# Fitting an antibody to a TonB C-terminal domain

How does an antibody grip a surface where oily side chains lie among charges and exposed backbone? It has to cover the former while still giving the polar groups partners. That is the problem posed by our target, a TonB C-terminal domain-containing protein from candidate phyla bacteria.

Target: MIRRALAVLCLTALVAPCAAQDEVIRLPPIEVRAPYPLVPAQYRDTPLPPYPSAAREQRVEGLVLLDVDVRADGSVGDVRLKRTSGSPELDDAALQTVKRWTFLPAKRGPRAVESWVEVPVKFSLSAR

Starting antibody Fv: VH: EVQLVESGGGLVQPGGSLRLSCAASGFTISDYDMHWVRQAPGKGLEWVASINPDEDATSYADSVKGRFTISADTSKNTAYLQMNSLRAEDTAVYYCARLSVGNIFDYSFDYWGQGTLVTVSS VL: DIQMTQSPSSLSASVGDRVTITCRASQSIYNFLAWYQQKPGKAPKLLIYSANYLQSGVPSRFSGSRSGTDFTLTISSLQPEDFATYYCQQSLDNVITFGQGTKVEIK

The two are predicted to dock like this:
Amino acid sequence: MIRRALAVLCLTALVAPCAAQDEVIRLPPIEVRAPYPLVPAQYRDTPLPPYPSAAREQRVEGLVLLDVDVRADGSVGDVRLKRTSGSPELDDAALQTVKRWTFLPAKRGPRAVESWVEVPVKFSLSAR
Amino acid sequence: EVQLVESGGGLVQPGGSLRLSCAASGFTISDYDMHWVRQAPGKGLEWVASINPDEDATSYADSVKGRFTISADTSKNTAYLQMNSLRAEDTAVYYCARLSVGNIFDYSFDYWGQGTLVTVSS
Amino acid sequence: DIQMTQSPSSLSASVGDRVTITCRASQSIYNFLAWYQQKPGKAPKLLIYSANYLQSGVPSRFSGSRSGTDFTLTISSLQPEDFATYYCQQSLDNVITFGQGTKVEIK
Repeated sequence: MIRRALAVLCLTALVAPCAAQDEVIRLPPIEVRAPYPLVPAQYRDTPLPPYPSAAREQRVEGLVLLDVDVRADGSVGDVRLKRTSGSPELDDAALQTVKRWTFLPAKRGPRAVESWVEVPVKFSLSAR
Repeated sequence: EVQLVESGGGLVQPGGSLRLSCAASGFTISDYDMHWVRQAPGKGLEWVASINPDEDATSYADSVKGRFTISADTSKNTAYLQMNSLRAEDTAVYYCARLSVGNIFDYSFDYWGQGTLVTVSS
Repeated sequence: DIQMTQSPSSLSASVGDRVTITCRASQSIYNFLAWYQQKPGKAPKLLIYSANYLQSGVPSRFSGSRSGTDFTLTISSLQPEDFATYYCQQSLDNVITFGQGTKVEIK
């Protein structure tokens, strides 16, 4: 909302009781918008890791927990092992596969932003 | 398209047996984990058993271990639940469900049959 | 076994209301959670998988969220066809467990 500028009353060229001194100059309102919320990254092309043959034969199952750097273009940057499954073969399968994934990147409004996401990779012989 | 059809439910006395069938169409069951989920009258959902037909791997709820056997015949595209030593508490609608695998979090039941009623009563 | 504690057990709401239903897992299950809708005499229908992904064909008024071990199903504006019982389900381990259900009734 725009308020009128200073109103100046020049009653006389002599001692005009110009209300200019009393009138507040109103600037256009500054619109305060809430910051855009972060919309988290989402999986896009995320094929499951192949089950390592040695682990499958030994019936080793587990959960590998990764921290994954999702770049603003949806590609994977760094991948860090946050928690081991207890099996180096499962951990390595998860790490190597996730490096090739793509994501829908996180966004703030229209802007894609880089984000880290926690990615659990489950190896289970009873579920696929 | 994708369809699951259960059959084999009915009335049976305690200690009796039934075999449930789940005929699948629109997909190949060897590509999926198949599950049985039951619901007693007026109660919630209870998972019963699963089979991975490709690995011939099975899992069971504690309430049915030793009494129920899940199996699959991939040539008939059909899963089965053999229920022995039935008890009154086994009275439920038994659903067959397919476990979806689309991403690493996707372990959810995307298709269900309409269910078959098993009543265990004297 | 991982227990899923669902609340409330029932609620009454009017068409147009925002409805929230919660499930709490007894341990971290990450995003291994699904939500189902069930109407009387019908099989359950998948609504949400992976905690916050909308199943194909499900109206966008449904959404899921996670905060630690707490999961929320939200219906932003309740419709007449949404009066049903809702279940959460964990799939972290090989033993699948469901919440007890939440019945959403017309006020």

Every structure and binding effect here, however plausible, is a prediction and not a measurement. Numbering runs sequentially along each chain, and residues without a heavy-chain or light-chain label belong to the target. Each mutant is compared with the current lead, initially the starting antibody.

## The light-chain loops and the target's strands

A colleague thinks swapping light-chain serine 91 to tryptophan weakens binding. Is that true?

Prediction: Yes, binding falls. Tryptophan keeps the backbone hydrogen bond to Lys122 and adds packing against it, but light-chain Asn94 loses its bond to Glu61, which may outweigh the gain.

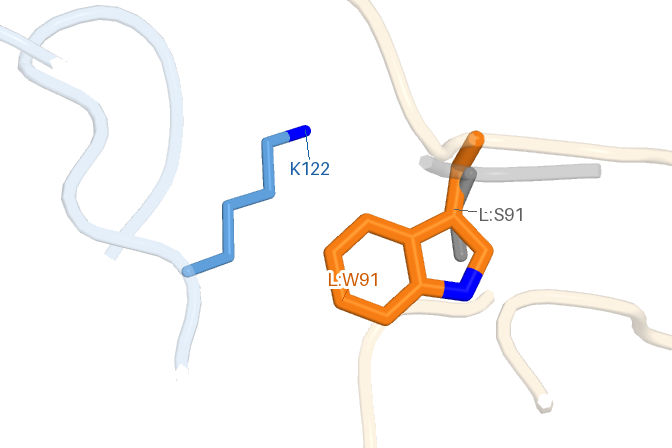
Light-chain serine 91 to tryptophan beside Lys122, with the old side chain gray, the new one orange and target residues blue. In every panel, a dashed line is a polar contact in that particular model; the discussion ignores those that don't recur across predictions.

If you tried heavy-chain phenylalanine 105 to leucine with light-chain tyrosine 30 to asparagine, what would you anticipate?

Prediction: A steep decline, with no reliable bound structure. The phenylalanine covers Tyr43 and Pro120, and the tyrosine covers Leu63, Leu65, Glu118 and Pro120. Removing both rings probably strips away too much nonpolar contact.

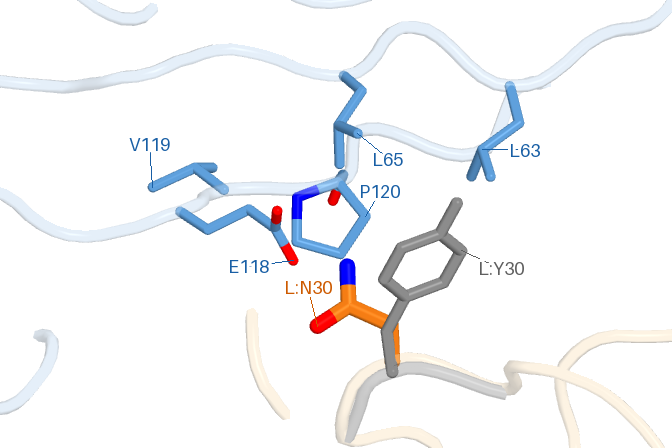
Light-chain tyrosine 30 to asparagine, laid onto the earlier pose near Leu63, Leu65, Glu118 and Pro120.

Should light-chain phenylalanine 32 to valine be avoided?

Prediction: Yes, binding drops sharply and no dependable pose emerges. The ring rests on Leu63, Pro120 and Lys122, a span valine is probably too short to cover.

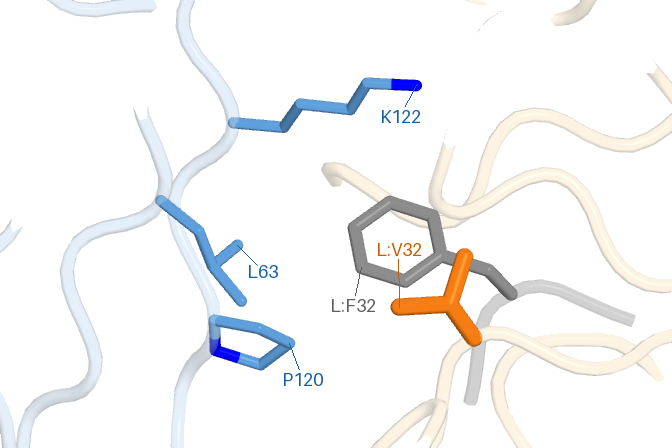
Light-chain phenylalanine 32 to valine near Leu63, Pro120 and Lys122.

Is my colleague right that light-chain tyrosine 53 to methionine, with light-chain aspartate 93 to asparagine, binds more poorly?

Prediction: No, binding is comparable. Methionine gives up the hydrogen bond to Tyr43's backbone, while light-chain residue 93 gains a backbone bond to Lys122 and the pose shifts. These changes may cancel, and the current lead stays.

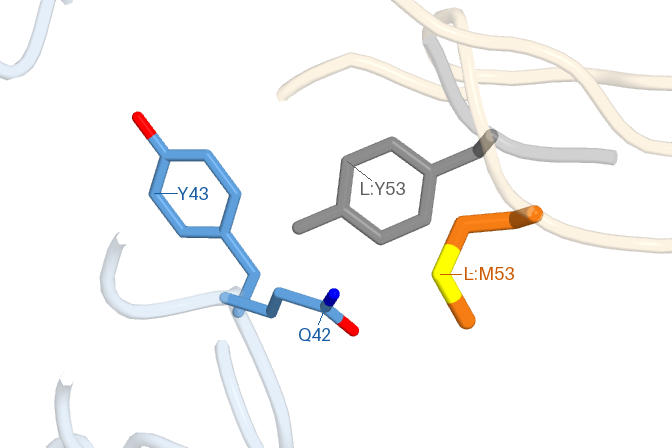
Light-chain tyrosine 53 to methionine near Gln42 and Tyr43.

What would you expect from heavy-chain asparagine 103 to valine plus light-chain phenylalanine 32 to arginine?

Prediction: A large decline, without a trustworthy pose. The asparagine only grazes Thr46 and Leu48, whereas arginine replaces a well-packed ring and would bring positive charge near Lys122. That makes arginine the likelier cause, though the swaps are not separated.

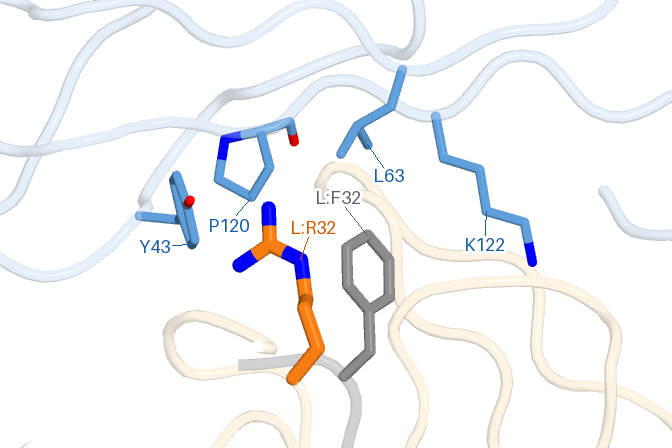
Light-chain phenylalanine 32 to arginine, laid onto the earlier pose near Tyr43, Leu63, Pro120 and Lys122.

Should we avoid heavy-chain asparagine 103 to glycine together with light-chain tyrosine 30 to phenylalanine?

Prediction: No, binding improves, and this mutant becomes the current lead. Phenylalanine leaves Leu63 but keeps Leu65, Glu118 and Pro120, while glycine just brushes Leu48. The pose shifts, and heavy-chain Glu55 gains a backbone bond to Arg59. A more flexible loop or a less polar ring could be responsible.

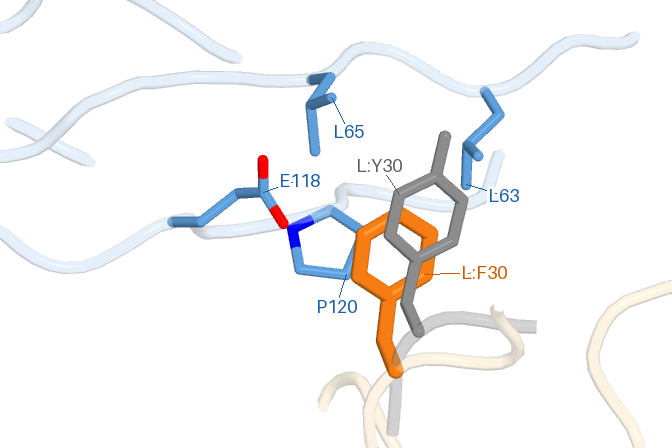
Light-chain tyrosine 30 to phenylalanine near Leu63, Leu65, Glu118 and Pro120.

## The heavy-chain loops, Trp101 and the target's tail

My colleague suspects that heavy-chain isoleucine 104 to methionine weakens binding. Do you agree?

Prediction: It binds far more strongly and becomes the current lead. Isoleucine, in the third heavy-chain loop, touches Tyr43, Leu48 and Trp101. Methionine leaves Tyr43 but adds Pro49, Val121 and Lys122, and its backbone now hydrogen-bonds to Thr46. The longer, unbranched side chain apparently reaches further and lets the loop settle.

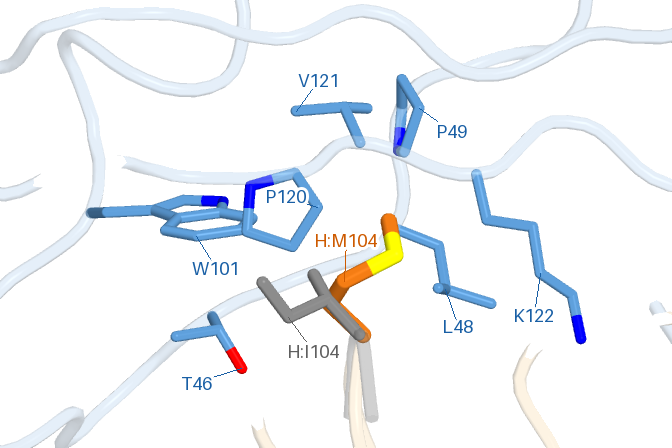
Heavy-chain isoleucine 104 to methionine among Thr46, Leu48, Pro49, Trp101, Val121 and Lys122.

What would you anticipate from heavy-chain aspartate 33 to serine with light-chain alanine 51 to valine?

Prediction: An improvement, so both swaps are carried forward. Aspartate bonds to the backbone of Ala127 and Arg128, while serine bonds to that of Ser126. A neutral group may be cheaper to bury here. Light-chain residue 51 makes no lasting contact either way, but could act indirectly.

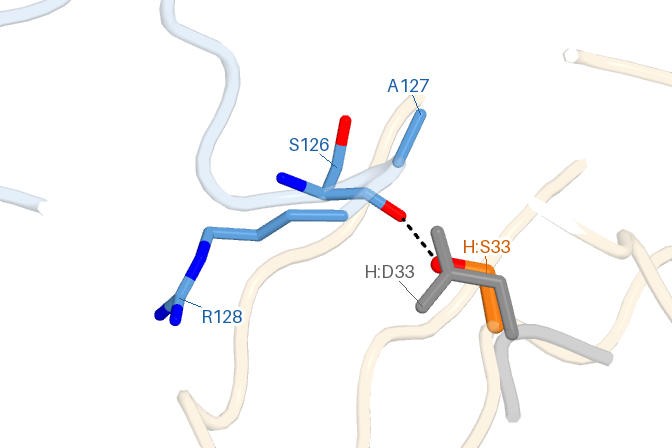
Heavy-chain aspartate 33 to serine beside Ser126, Ala127 and Arg128.

Should heavy-chain asparagine 52 to threonine, with heavy-chain threonine 58 to leucine, be avoided?

Prediction: Yes, binding drops steeply. The new threonine lies against Leu125 and Ser126 but lacks asparagine's hydrogen bond to the Leu125 backbone, and neighboring packing is lost too. Heavy-chain residue 58 stays clear of the target, so the missing bond is the more obvious suspect.

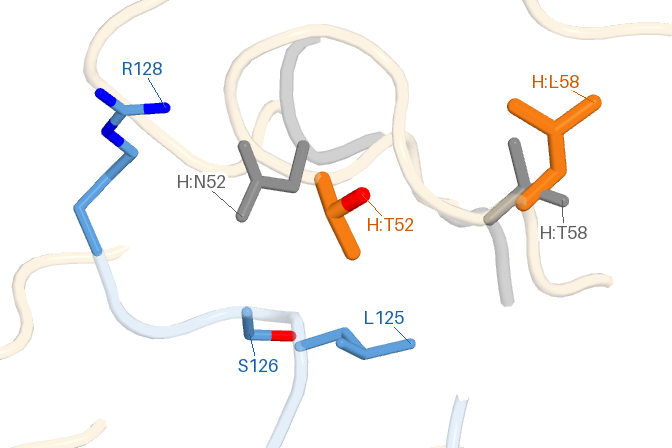
Heavy-chain swaps asparagine 52 to threonine and threonine 58 to leucine, with Leu125, Ser126 and Arg128.

Does heavy-chain phenylalanine 105 to leucine, on its own, bind more poorly, as my colleague thinks?

Prediction: Yes, binding weakens. In the current lead the ring spans Tyr43, Trp101 and Pro120, but leucine reaches only Tyr43. Being hydrophobic seems insufficient without the right shape.

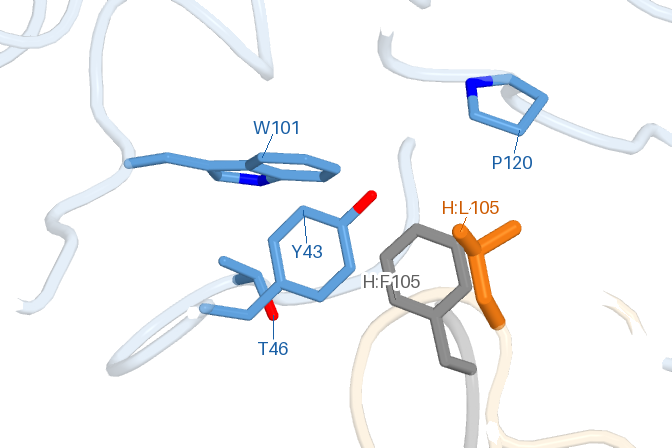
Heavy-chain phenylalanine 105 to leucine near Tyr43, Trp101 and Pro120.

If you tried heavy-chain glycine 103 to tyrosine, what would happen?

Prediction: A large decline. Tyrosine packs against Thr46, which glycine only skims, but heavy-chain Met104 loses a bond to Thr46 and its contact with Lys122, and heavy-chain Phe105 leaves Trp101. The bulk probably displaces the loop.

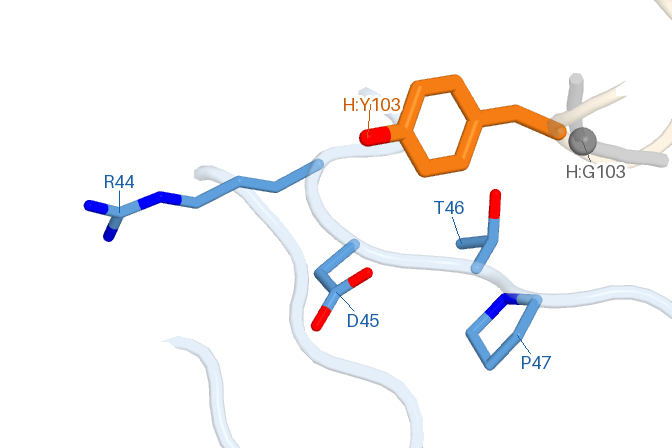
Heavy-chain glycine 103 to tyrosine beside Arg44, Asp45, Thr46 and Pro47.

## The surface around Pro120

Should light-chain phenylalanine 32 to isoleucine be avoided?

Prediction: Yes, binding falls sharply. The ring lies on Pro120 and Lys122, while isoleucine holds no stable contact. Together with the valine and arginine mutants, this suggests a need for a broad, flat, nonpolar face.

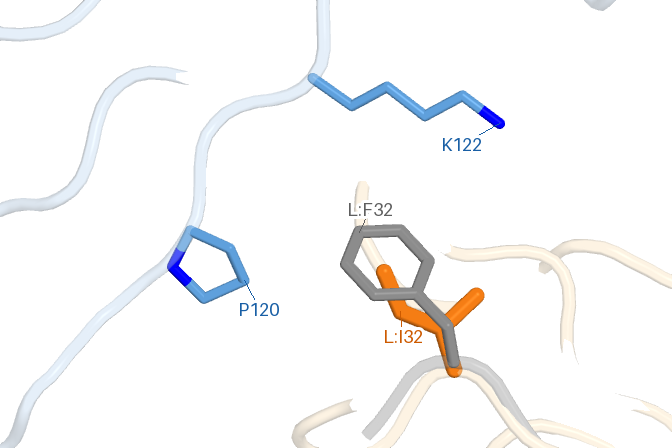
Light-chain phenylalanine 32 to isoleucine near Pro120 and Lys122.

My colleague expects weaker binding from heavy-chain phenylalanine 105 to tryptophan. What is your opinion?

Prediction: Your colleague is right, and by a wide margin. Tryptophan keeps Tyr43 and Pro120 but misses Trp101, and heavy-chain Met104 loses its bonds to Thr46. Leucine appears too small here and tryptophan too large.

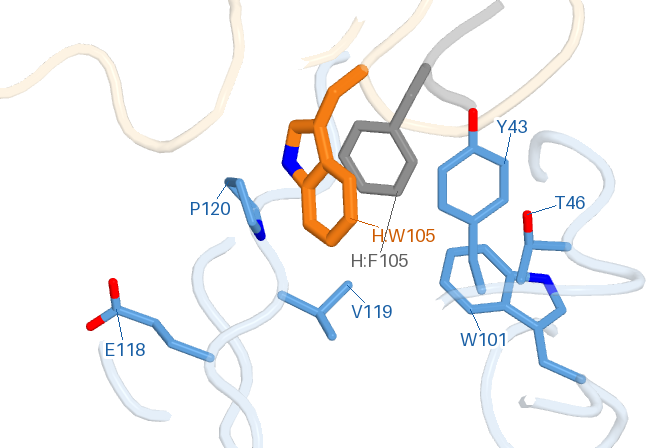
Heavy-chain phenylalanine 105 to tryptophan among Tyr43, Thr46, Trp101 and Pro120.

What would you expect from light-chain phenylalanine 30 to valine with light-chain tyrosine 53 to isoleucine?

Prediction: A decline. Valine keeps Pro120 and picks up Tyr43 but leaves Leu65 and Glu118, while isoleucine cannot supply the bond to Tyr43's backbone. An earlier mutant tolerated losing that bond, so the missing ring at light-chain 30 may matter more.

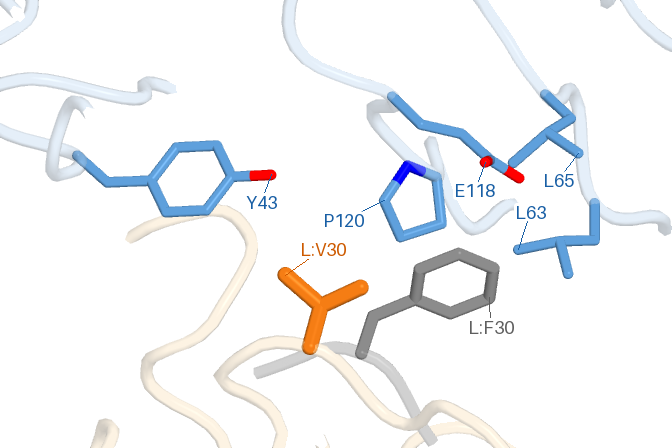
Light-chain phenylalanine 30 to valine near Tyr43, Leu65, Glu118 and Pro120.

## The target's tail and the Tyr43 region

Should we avoid heavy-chain serine 33 to asparagine paired with light-chain serine 91 to tyrosine?

Prediction: Not necessarily; the pair is neutral, and the current lead stays. Asparagine keeps the bond to Ser126's backbone and adds contact with Ala127. Tyrosine keeps the backbone bond to Lys122, although light-chain Leu92 loses its own. Bulk alone may therefore not explain the tryptophan result at light-chain 91.

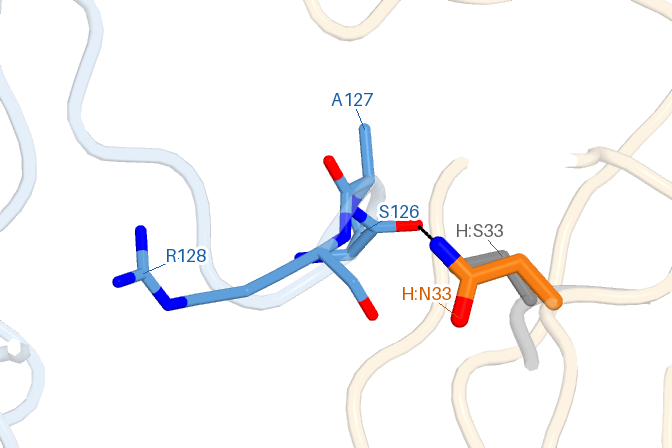
Heavy-chain serine 33 to asparagine beside Ser126, Ala127 and Arg128.

Is my colleague right that heavy-chain serine 50 to tyrosine, with heavy-chain methionine 104 to tryptophan, binds more poorly?

Prediction: Yes, far more poorly. Tyrosine presses on Ser126, which serine hardly reaches, but heavy-chain Asn52 and Ala57 lose their packing there. Tryptophan touches Tyr43, Leu48 and Trp101, much as isoleucine did, forfeiting Thr46, Val121 and Lys122. Either ring could be crowding its site.

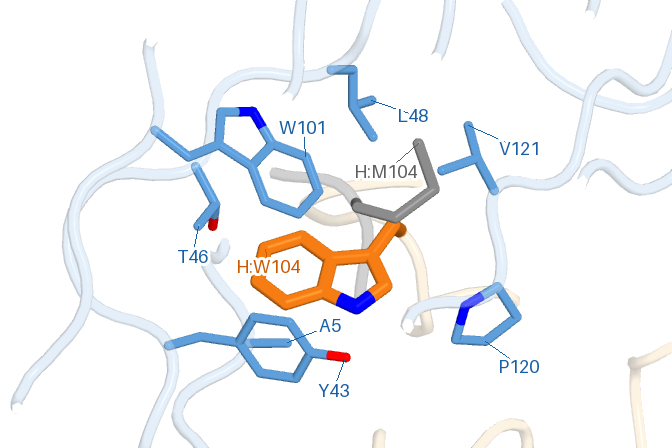
Heavy-chain methionine 104 to tryptophan among Tyr43, Thr46, Leu48, Trp101 and Val121.

What would you anticipate from heavy-chain leucine 99 to aspartate with light-chain tyrosine 53 to asparagine?

Prediction: A steep decline. Aspartate trades packing on Ala127 for a salt bridge to Arg128, while asparagine preserves the bond to Tyr43's backbone. Elsewhere, bonds to Arg59 and Thr46 disappear. The salt bridge may not repay the cost of taking a charge out of water.

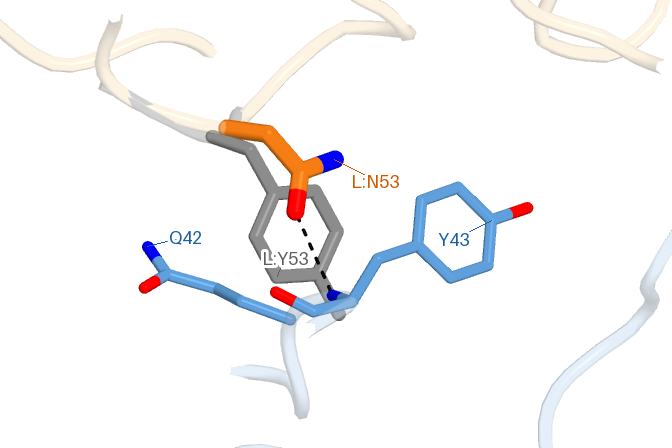
Light-chain tyrosine 53 to asparagine near Gln42 and Tyr43, with the old binder laid onto the new pose.

## What the target asks of a binder

The best design carries heavy-chain Ser33, Gly103 and Met104 with light-chain Phe30 and Val51. It is predicted to bind far better than the starting antibody, with a confidently modelled interface.

Final design: VH: EVQLVESGGGLVQPGGSLRLSCAASGFTISDYSMHWVRQAPGKGLEWVASINPDEDATSYADSVKGRFTISADTSKNTAYLQMNSLRAEDTAVYYCARLSVGGMFDYSFDYWGQGTLVTVSS VL: DIQMTQSPSSLSASVGDRVTITCRASQSIFNFLAWYQQKPGKAPKLLIYSVNYLQSGVPSRFSGSRSGTDFTLTISSLQPEDFATYYCQQSLDNVITFGQGTKVEIK

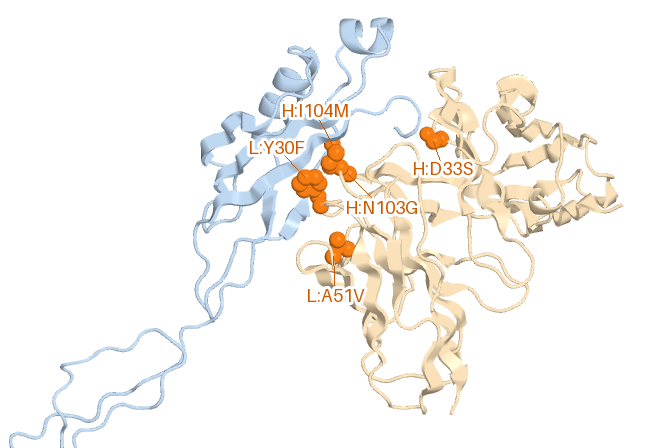
The final complex, with the target pale blue, the binder pale orange and side chains that differ from the start as orange spheres.

The predictions favor phenylalanines around Pro120: light-chain 30 toward Leu65 and Glu118, light-chain 32 against Lys122, and heavy-chain 105 against Tyr43 and Trp101. The clearest single gain is a slender, flexible methionine at heavy-chain 104, reaching Leu48, Trp101 and Val121 while its backbone bonds to Thr46. Many weaker mutants loosen that hold on Thr46, even through distant swaps.

Along the tail, the evidence comes from paired swaps and is less certain. It favors neutral hydrogen-bonding side chains at heavy-chain 33 and 52 for the exposed backbone, and leucine at heavy-chain 99 against Ala127. Heavy-chain Glu55 supplies the charge that pairs with Arg56 and Arg128.

The predictions argue against aliphatic replacements for those phenylalanines, bulk at heavy-chain 103, and tryptophan at heavy-chain 105 or light-chain 91. A new contact seems to pay only when its neighbors can keep theirs.